# Designing a minibinder against gamma-glutamylcyclotransferase

The target is gamma-glutamylcyclotransferase, an enzyme of glutathione metabolism. The binder is a 67-residue minibinder that meets it with two helices and the loop between them.

Target sequence: MNQQIHHLFVYGSLLSGLQHPAYAYVSRHFTLVSPATTPGNIYDMGEYPGAVPGHPPALIHGELYKVNHADEFSFAIKQLDDYEGFLVEPGEVPLFRREPVDVNHNNAITTAWIYWYNRAVAGCTLIPNGDALTYWKQKG

Starting binder: EEESDFDRRRRRRHRDELRYLEMSIELIPLFLEYLKDKGYENGERAQYYRRRYRRLKEEREELLAEQ

Here is the predicted structure of the unmutated complex.
């Protein structure tokens, strides 16, 4: 695991346009770098979108963030780990899992953390064009 | 006499953990209210937050007892 990854890629409930209360926390500790993409598919899980890894041409459209202060990264990301359901008791299955991924932004590639949905997506609606922001606003 | 590097790092980790626990305990009720307002008070995320909230409060008590 590369301990120097201080970027975060979000594609779902933490997007700036979706007004989740946890976004205020993201914006406090992280600064938006740019829109970005990474291969994968996003599904409508009912109460939130959830993405799974994939291959081109399937792209997830989201936002790339960088932590404001590198020495605060461990604190800041642990709060998001709680929000995403990654920190679980022994024997429990995480809701999301955090992994590094390469994202494309402004003709560059940056390695960032992503939260992949860690449970089954069978039977869930595929969110078109990997664009959870547009989908969720229309759903709502 | 002098505080070792080990002791300094241990105290920083203790303070950082307490800061984390206290912030999370404050935030989770807000997330639960948000989910209730959206009709998901019995969904997977709300269930996770209730278990996490209970565990975080236990961890805070354990950490405070170490002093």
């Amino acid at each position: 695991m590369n301990q120097q990854i201080h970027h975060l890629f979000v594609y779902g409930s933490l997007l700036s346009g979706l007004q989740h209360p946890a976004y205020a926390y993201v914006s406090r500790h992280f600064t938006l770098v740019s829109p970005a993409t990474t291969p994968g598919n996003i599904y409508d899980m009912g109460e939130y979108p959830g993405a799974v890894p994939g291959h081109p041409p399937a792209l997830i459209h989201g936002e790339l963030y960088k932590v404001n202060h590198a020495d605060e990264f461990s604190f800041a990301i642990k709060q998001l780990d709680d929000y995403e359901g990654f920190l679980v008791e022994p024997g429990e299955v995480p809701l999301f899992r955090r992994e590094p991924v390469d994202v494309n932004h402004n003709n560059a590639i940056t390695t960032a953390w992503i939260y992949w949905y860690n449970r089954a997506v069978a039977g869930c609606t595929l969110i078109p064009n990997g664009d959870a922001l547009t989908y969720w606003k229309q759903k709502g | 006499e002098e505080e070792s590097d080990f002791d300094r790092r241990r105290r920083r980790r203790h303070r950082d953990e307490l800061r984390y626990l206290e912030m999370s305990i404050e935030l989770i009720p807000l997330f639960l209210e948000y989910l209730k307002d959206k009709g998901y008070e019995n969904g997977e995320r709300a269930q996770y937050y209730r278990r996490r909230y209970r565990r975080l409060k236990e961890e805070r008590e354990e950490l405070l007892a170490e002093q």

The site combines two target stretches, roughly Pro21 to His29 and Asp71 to Glu84, with nearby loops around Gly46 and Gly85. It offers greasy patches, backbone groups and many charges, including Lys78, Asp82 and Glu84. The structures and the direction of every binding change were computed, and no measurement has confirmed them.

Each design below is compared with the baseline, meaning the best design so far.

## 1. Tyr40Leu and Arg45Met

What Tyr40Leu and Arg45Met produce together, where the target is concerned, is weaker predicted binding. Tyr40, in the binder's loop, had hydrogen-bonded to the backbone of the target's Gly46 and packed on Gly46 and Glu47; Leu40 kept only Glu47. On helix 2, Arg45 had a salt bridge with Glu84 and a hydrogen bond to Tyr83's backbone, while Met45 kept just the packing on Tyr48 and Leu95. The likely cause is lost polar contacts, though the two substitutions can't be separated. The baseline stayed put.

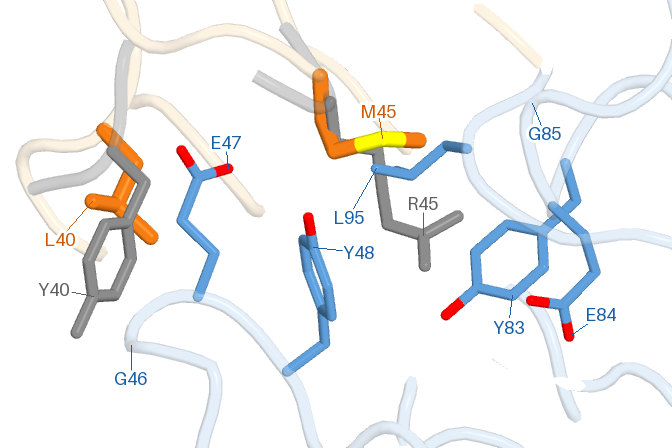
Tyr40Leu and Arg45Met near the target's Gly46, Glu47, Tyr83 and Glu84, with the old side chains gray, the new ones orange and the target's residues blue. Each close-up shows one of several predicted models, with close polar atoms joined by dashes; only those that persist from model to model count as bonds in the text.

## 2. Ser24Lys and Tyr40Trp

The Ser24Lys and Tyr40Trp variant: drop; it is predicted to bind the target far worse. Ser24, on helix 1, had hydrogen-bonded to the target's Gln79 and Asp82, and Tyr40 had held the Gly46 loop. The modelled complex was too uncertain to say what replaced those contacts. One possibility is that the bulkier side chains fit poorly, but the contacts can't settle it. The baseline was unchanged.

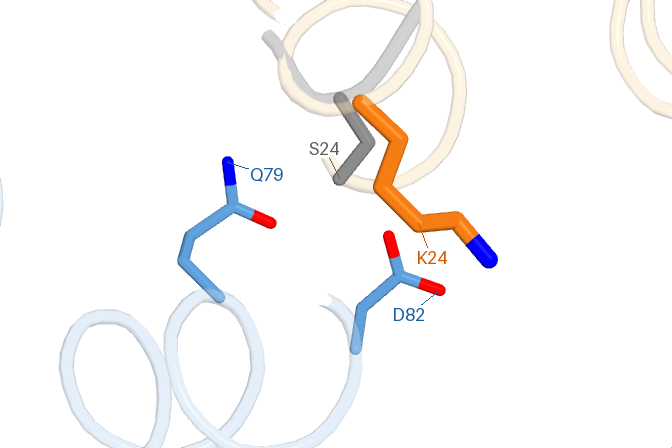
Ser24Lys beside the target's Gln79 and Asp82.

## 3. Glu17Leu and Tyr20Lys

The binder bearing Glu17Leu and Tyr20Lys is predicted to engage the target about as tightly as the baseline does. Both positions are on helix 1. Glu17 lost its salt bridge with the target's Lys78, and Leu17 found no steady partner. Tyr20 had lain across Phe75, Lys78, Gln79 and Asp82; Lys20 shifted toward Ser74, gaining a hydrogen bond there while still touching Phe75 and Lys78. The new contacts may have offset the lost ones. Neither substitution was carried forward.

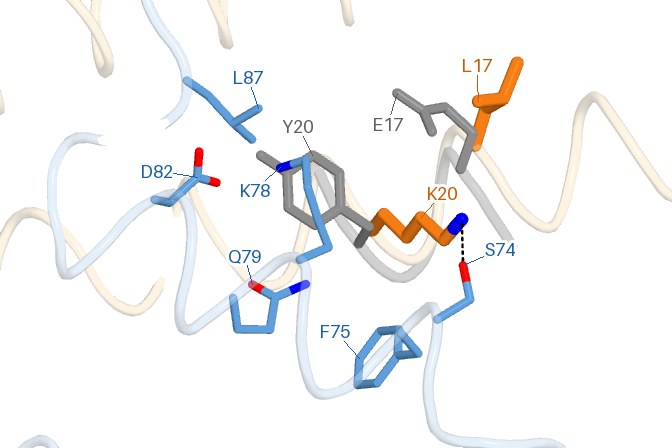
Glu17Leu and Tyr20Lys near the target's Ser74, Phe75, Lys78, Gln79 and Asp82.

## 4. Arg45Glu and Tyr49Phe

Arg45Glu with Tyr49Phe, the predicted call: far worse. Both sit on helix 2. Arg45 had paired with the target's Glu84, and Tyr49 had hydrogen-bonded to Tyr83's backbone while packing on that same residue. The new complex wasn't modelled reliably enough to read its contacts. Still, Glu45 would put a negative charge where the target already has Glu47 and Glu84, so repulsion is a reasonable suspicion. The baseline held.

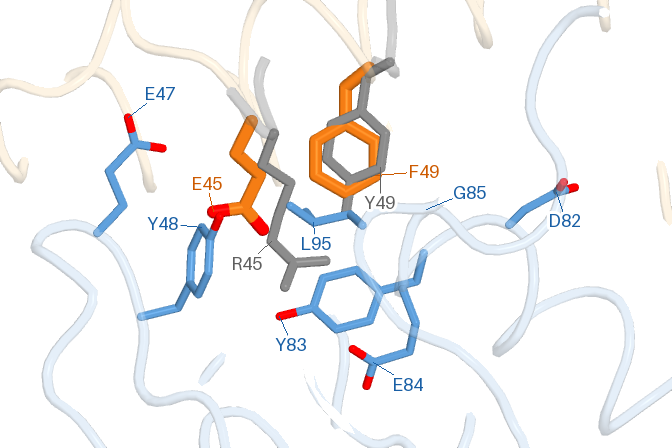
Arg45Glu and Tyr49Phe near the target's Glu47, Tyr83 and Glu84.

## 5. Tyr20Phe and Tyr40Phe

The pairing of Tyr20Phe and Tyr40Phe is worth a look, because it is predicted to impair binding to the target. Each substitution removes only a hydroxyl. Phe20 kept its packing on the target but lost the hydrogen bond to Asp82; Phe40 still covered Gly46 and Glu47 but lost the bond to Gly46's backbone. Those missing hydrogen bonds probably contributed, in unknown shares. The baseline kept both tyrosines.

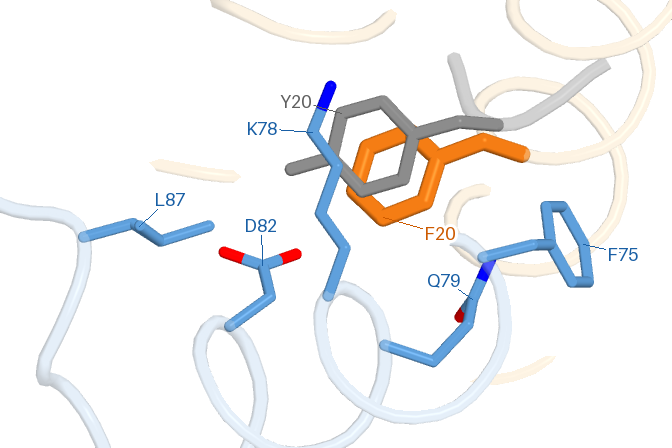
Tyr20Phe near the target's Phe75, Lys78, Gln79 and Asp82.

## 6. Leu30Gln and Phe31Ile

What Leu30Gln and Phe31Ile produce, where the target is concerned, is tighter predicted binding. Leu30, on helix 1, had no steady contact, and Gln30 only grazed the target's Pro21. Next to it, Ile31 kept all of Phe31's neighbors: Pro21, Ala22 and Tyr83. Contacts elsewhere were both gained and lost, so they don't clearly explain the improvement. Both substitutions joined the baseline, with credit unassigned.

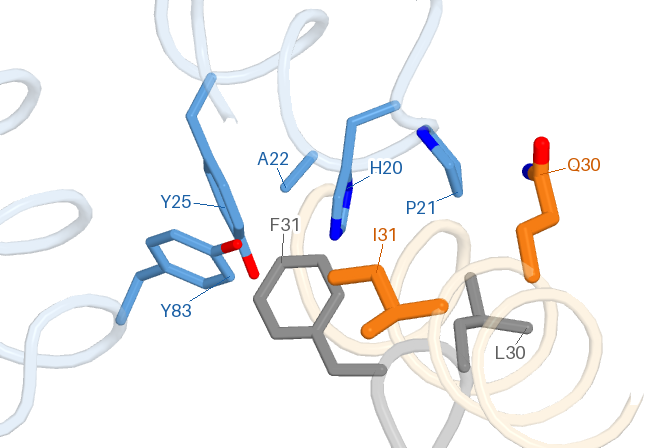
Leu30Gln and Phe31Ile near the target's Pro21, Ala22 and Tyr83.

## 7. Tyr20Leu and Ile31Gln

The Tyr20Leu and Ile31Gln variant: drop; it is predicted to bind the target worse. Tyr20 now reached the target's His29, Phe75 and Gln79, but Leu20 kept only Phe75. Gln31 held on to Tyr83 and gave up Pro21 and Ala22. A polar side chain probably suits that greasy patch less than isoleucine does, though the loss at position 20 may matter as much. The baseline retained Tyr20 and Ile31.

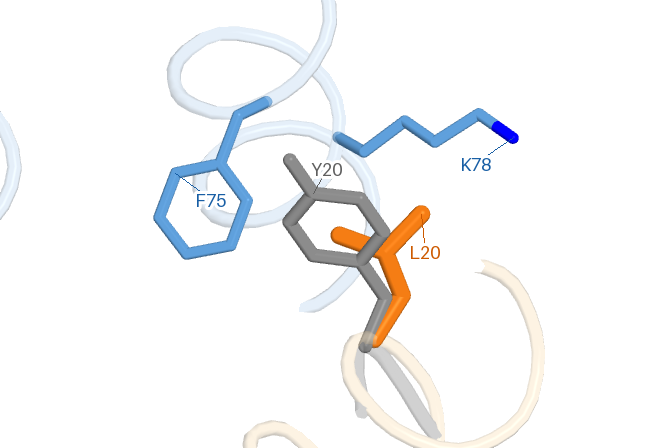
Tyr20Leu near the target's Phe75 and Lys78, with the old binder laid onto the new pose.

## 8. Leu56His

The binder bearing Leu56His is predicted to engage the target more tightly than the baseline does. Leu56, on helix 2, had no steady contact, whereas His56 hydrogen-bonded to the target's Asp82. As the only substitution, it owns the result. A polar side chain plausibly suits an acidic neighbor better than leucine does. Contacts on helix 1 also shifted, with Glu17 regaining its salt bridge with Lys78. His56 became part of the baseline.

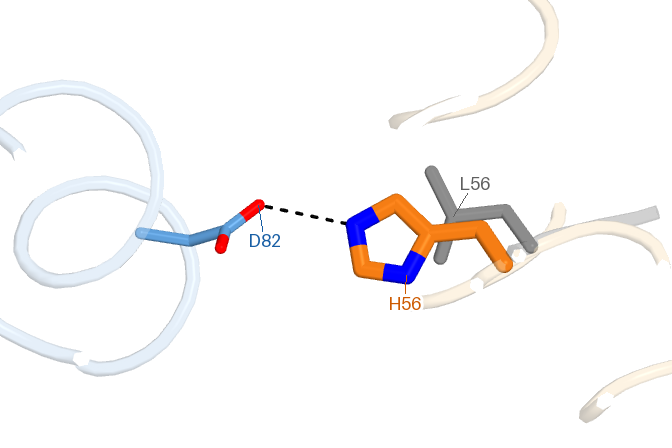
Leu56His beside the target's Asp82.

## 9. Met23Gln and Tyr48Phe

Met23Gln with Tyr48Phe, the predicted call: no real difference. On helix 1, Met23 had packed on the target's Tyr25, Arg28, His29 and Gln79; Gln23 hydrogen-bonded to the last three. On helix 2, Phe48 lost Tyr48's hydrogen bonds to Asp82 and kept packing on Gly85. Gains at one position may have balanced losses at the other. The baseline didn't change.

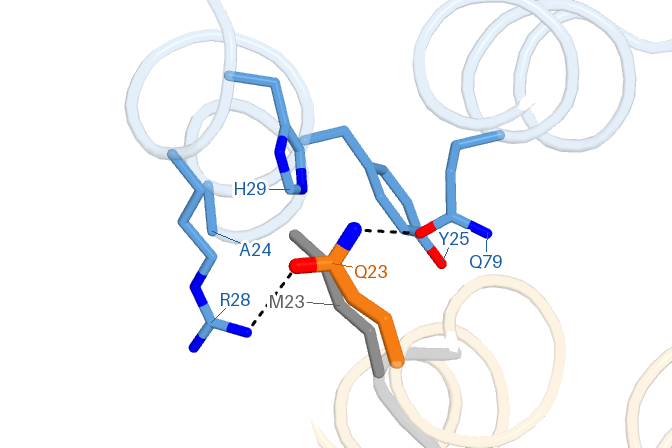
Met23Gln near the target's Tyr25, Arg28, His29 and Gln79.

## 10. Ile31Val and Tyr49Phe

The combination of Ile31Val and Tyr49Phe is worth a look, because it isn't predicted to move binding to the target appreciably. Ile31 had touched His20, Ala22, Tyr25 and Tyr83, but the smaller Val31 met only Ala22. Phe49 lost the hydrogen bond to Tyr83's backbone yet still packed on that residue. The contacts alone suggest a loss, so they don't explain the result. Neither substitution was kept.

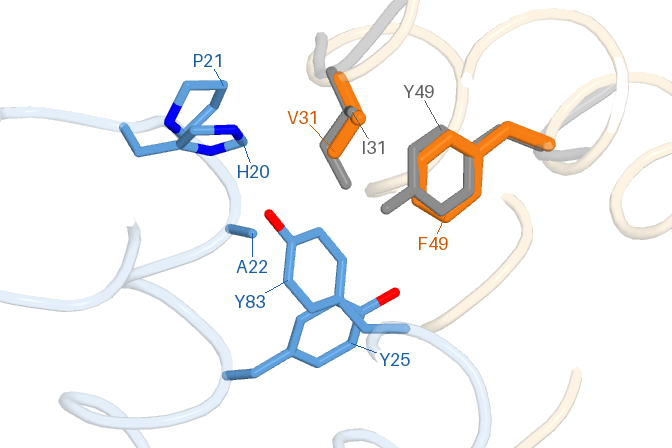
Ile31Val and Tyr49Phe near the target's His20, Ala22, Tyr25 and Tyr83.

## 11. Tyr40Lys and His56Lys

What Tyr40Lys and His56Lys produce, where the target is concerned, is weaker predicted binding. Lys56 exchanged His56's hydrogen bond to the target's Asp82 for a salt bridge, but Lys40 had no steady contact where Tyr40 had met Gly46 and Glu47. Losing the loop contact is the likelier cause, though the pair wasn't split. The baseline kept Tyr40 and His56.

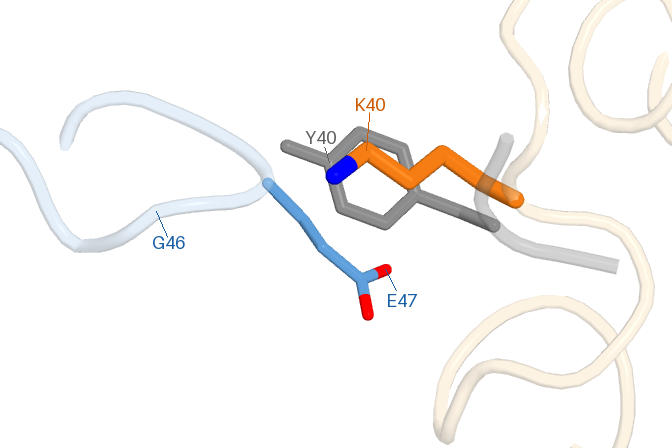
Tyr40Lys near the target's Gly46 and Glu47.

## 12. Tyr40Gln and Arg52Tyr

The Tyr40Gln and Arg52Tyr variant: drop; it is predicted to bind the target far worse. Gln40 still touched Glu47 but lost the hydrogen bond to Gly46's backbone. Arg52, on helix 2, had formed salt bridges with the target's Asp82 and Glu89; Tyr52 merely packed on Asp82. Giving up a positive charge near two acids probably hurt, alongside the change in the loop. The baseline stood.

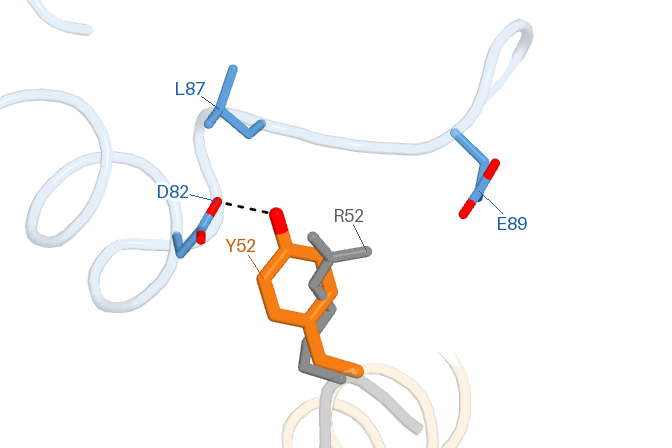
Arg52Tyr near the target's Asp82 and Glu89.

## 13. Arg19Ala

The binder bearing Arg19Ala is predicted to engage the target about as tightly as the baseline does. Arg19, on helix 1, had a salt bridge with the target's Glu72 and packed on Phe75, while Ala19 made only a faint contact with Gln79. With no other substitution present, those contacts apparently contributed little. Arg19 remained in the baseline.

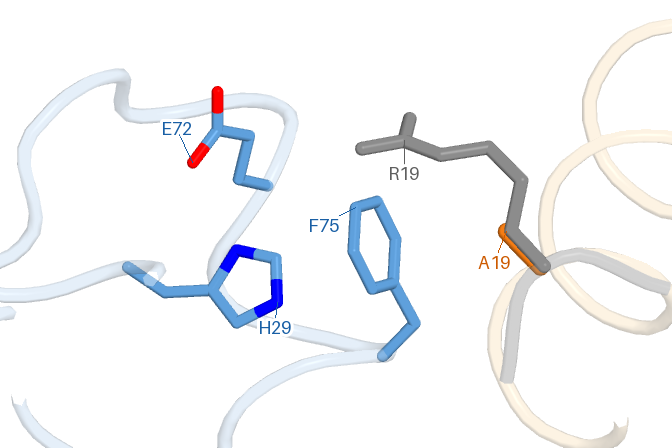
Arg19Ala near the target's Glu72 and Phe75.

## 14. Arg45Trp

Arg45Trp, the predicted call: no real difference. Arg45 had packed on the target's Glu47, Tyr48 and Leu95 and hydrogen-bonded to Tyr83's backbone. Trp45 lost that bond but kept the packing, adding Glu84, Gly85 and Phe96. Its broad aromatic surface may have made up for the missing polar contact. The baseline kept Arg45.

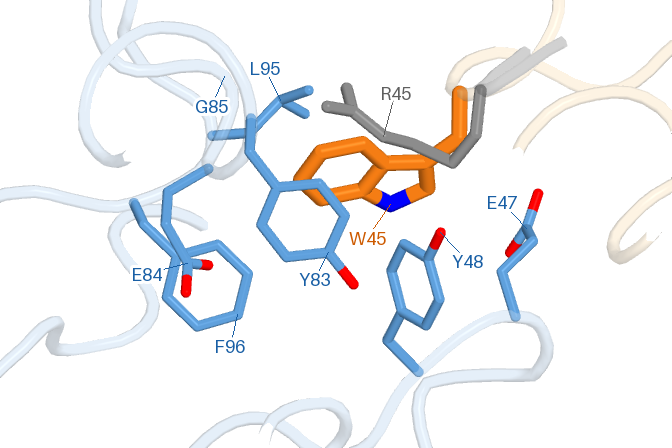
Arg45Trp near the target's Glu47, Tyr48, Tyr83, Leu95 and Phe96.

## 15. Asp16Thr and Tyr48Arg

The Asp16Thr and Tyr48Arg pair is worth a look, because it is predicted to impair binding to the target. Thr16, on helix 1, barely met Phe75, which Asp16 had packed against. Arg48 formed a salt bridge with Asp82 and hydrogen bonds to the backbone of Asp82 and Leu87, but lost Tyr48's packing on Asp82 and Gly85. That lost packing may have outweighed the added charge pairing. The baseline was untouched.

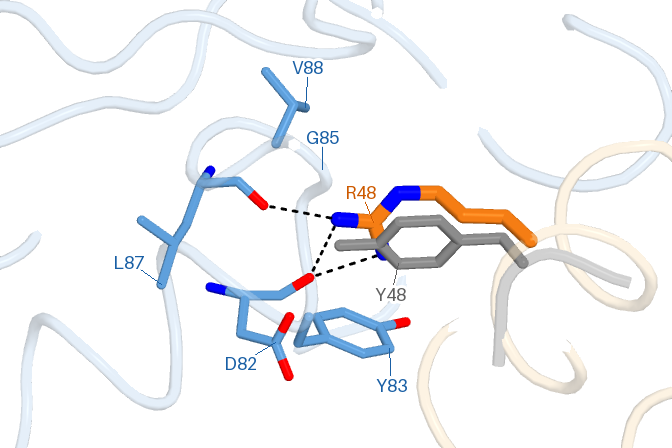
Tyr48Arg near the target's Asp82, Gly85 and Leu87.

## 16. Arg12Asn and Met23Glu

What Arg12Asn and Met23Glu produce, where the target is concerned, is tighter predicted binding. Both are on helix 1. Asn12 lost Arg12's salt bridge with the target's Asp71 and found no steady replacement. Glu23 gained a salt bridge with Arg28 and hydrogen bonds to His29 and Gln79, in place of most of Met23's packing. An acid facing Arg28 is a plausible source of the gain, but the pair wasn't separated. Both substitutions entered the baseline.

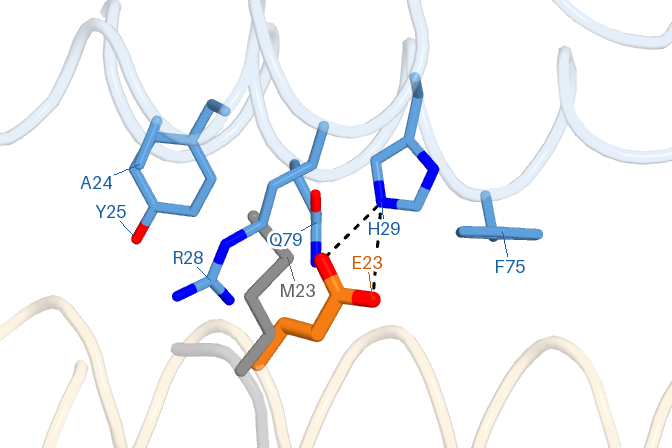
Met23Glu near the target's Arg28, His29 and Gln79.

## The final design

The best design overall is this last one, carrying Arg12Asn, Met23Glu, Leu30Gln, Phe31Ile and Leu56His. It is predicted to bind far better than the starting binder.

Final binder: EEESDFDRRRRNRHRDELRYLEESIELIPQILEYLKDKGYENGERAQYYRRRYRRHKEEREELLAEQ

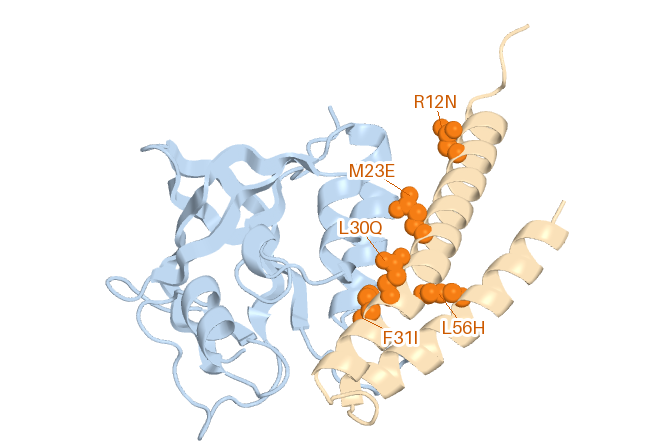
The whole final complex, with the target pale blue, the binder pale orange and the side chains that differ from the start shown as orange spheres.

## What this target wants from a binder

The predictions favor tyrosine at position 40, where it can pack on the target's Glu47 and hydrogen-bond to Gly46's backbone. All five replacements (Leu, Trp, Phe, Lys and Gln) appeared in designs predicted to bind worse, though always beside another substitution.

Around the target's Asp82, they favor polar or positive side chains: His56, supported on its own, and Arg52, more tentatively. Charge isn't enough everywhere, since Arg48 came with a predicted loss while Phe48 was tolerated in its pair. An aromatic residue looks the safer choice at 48.

Near the target's Arg28, Glu23 is favored, with its partner's share unknown. Position 31 faces a mostly greasy patch and suits a compact nonpolar side chain; glutamine there accompanied a predicted drop in binding. Position 20 is less clear: Phe and Leu came with predicted losses, Lys did not.

Position 45 is predicted to accept arginine or tryptophan, but an acid beside the target's Glu47 and Glu84 is best avoided. Arg19 appears dispensable in the predictions, which leaves that position open to change.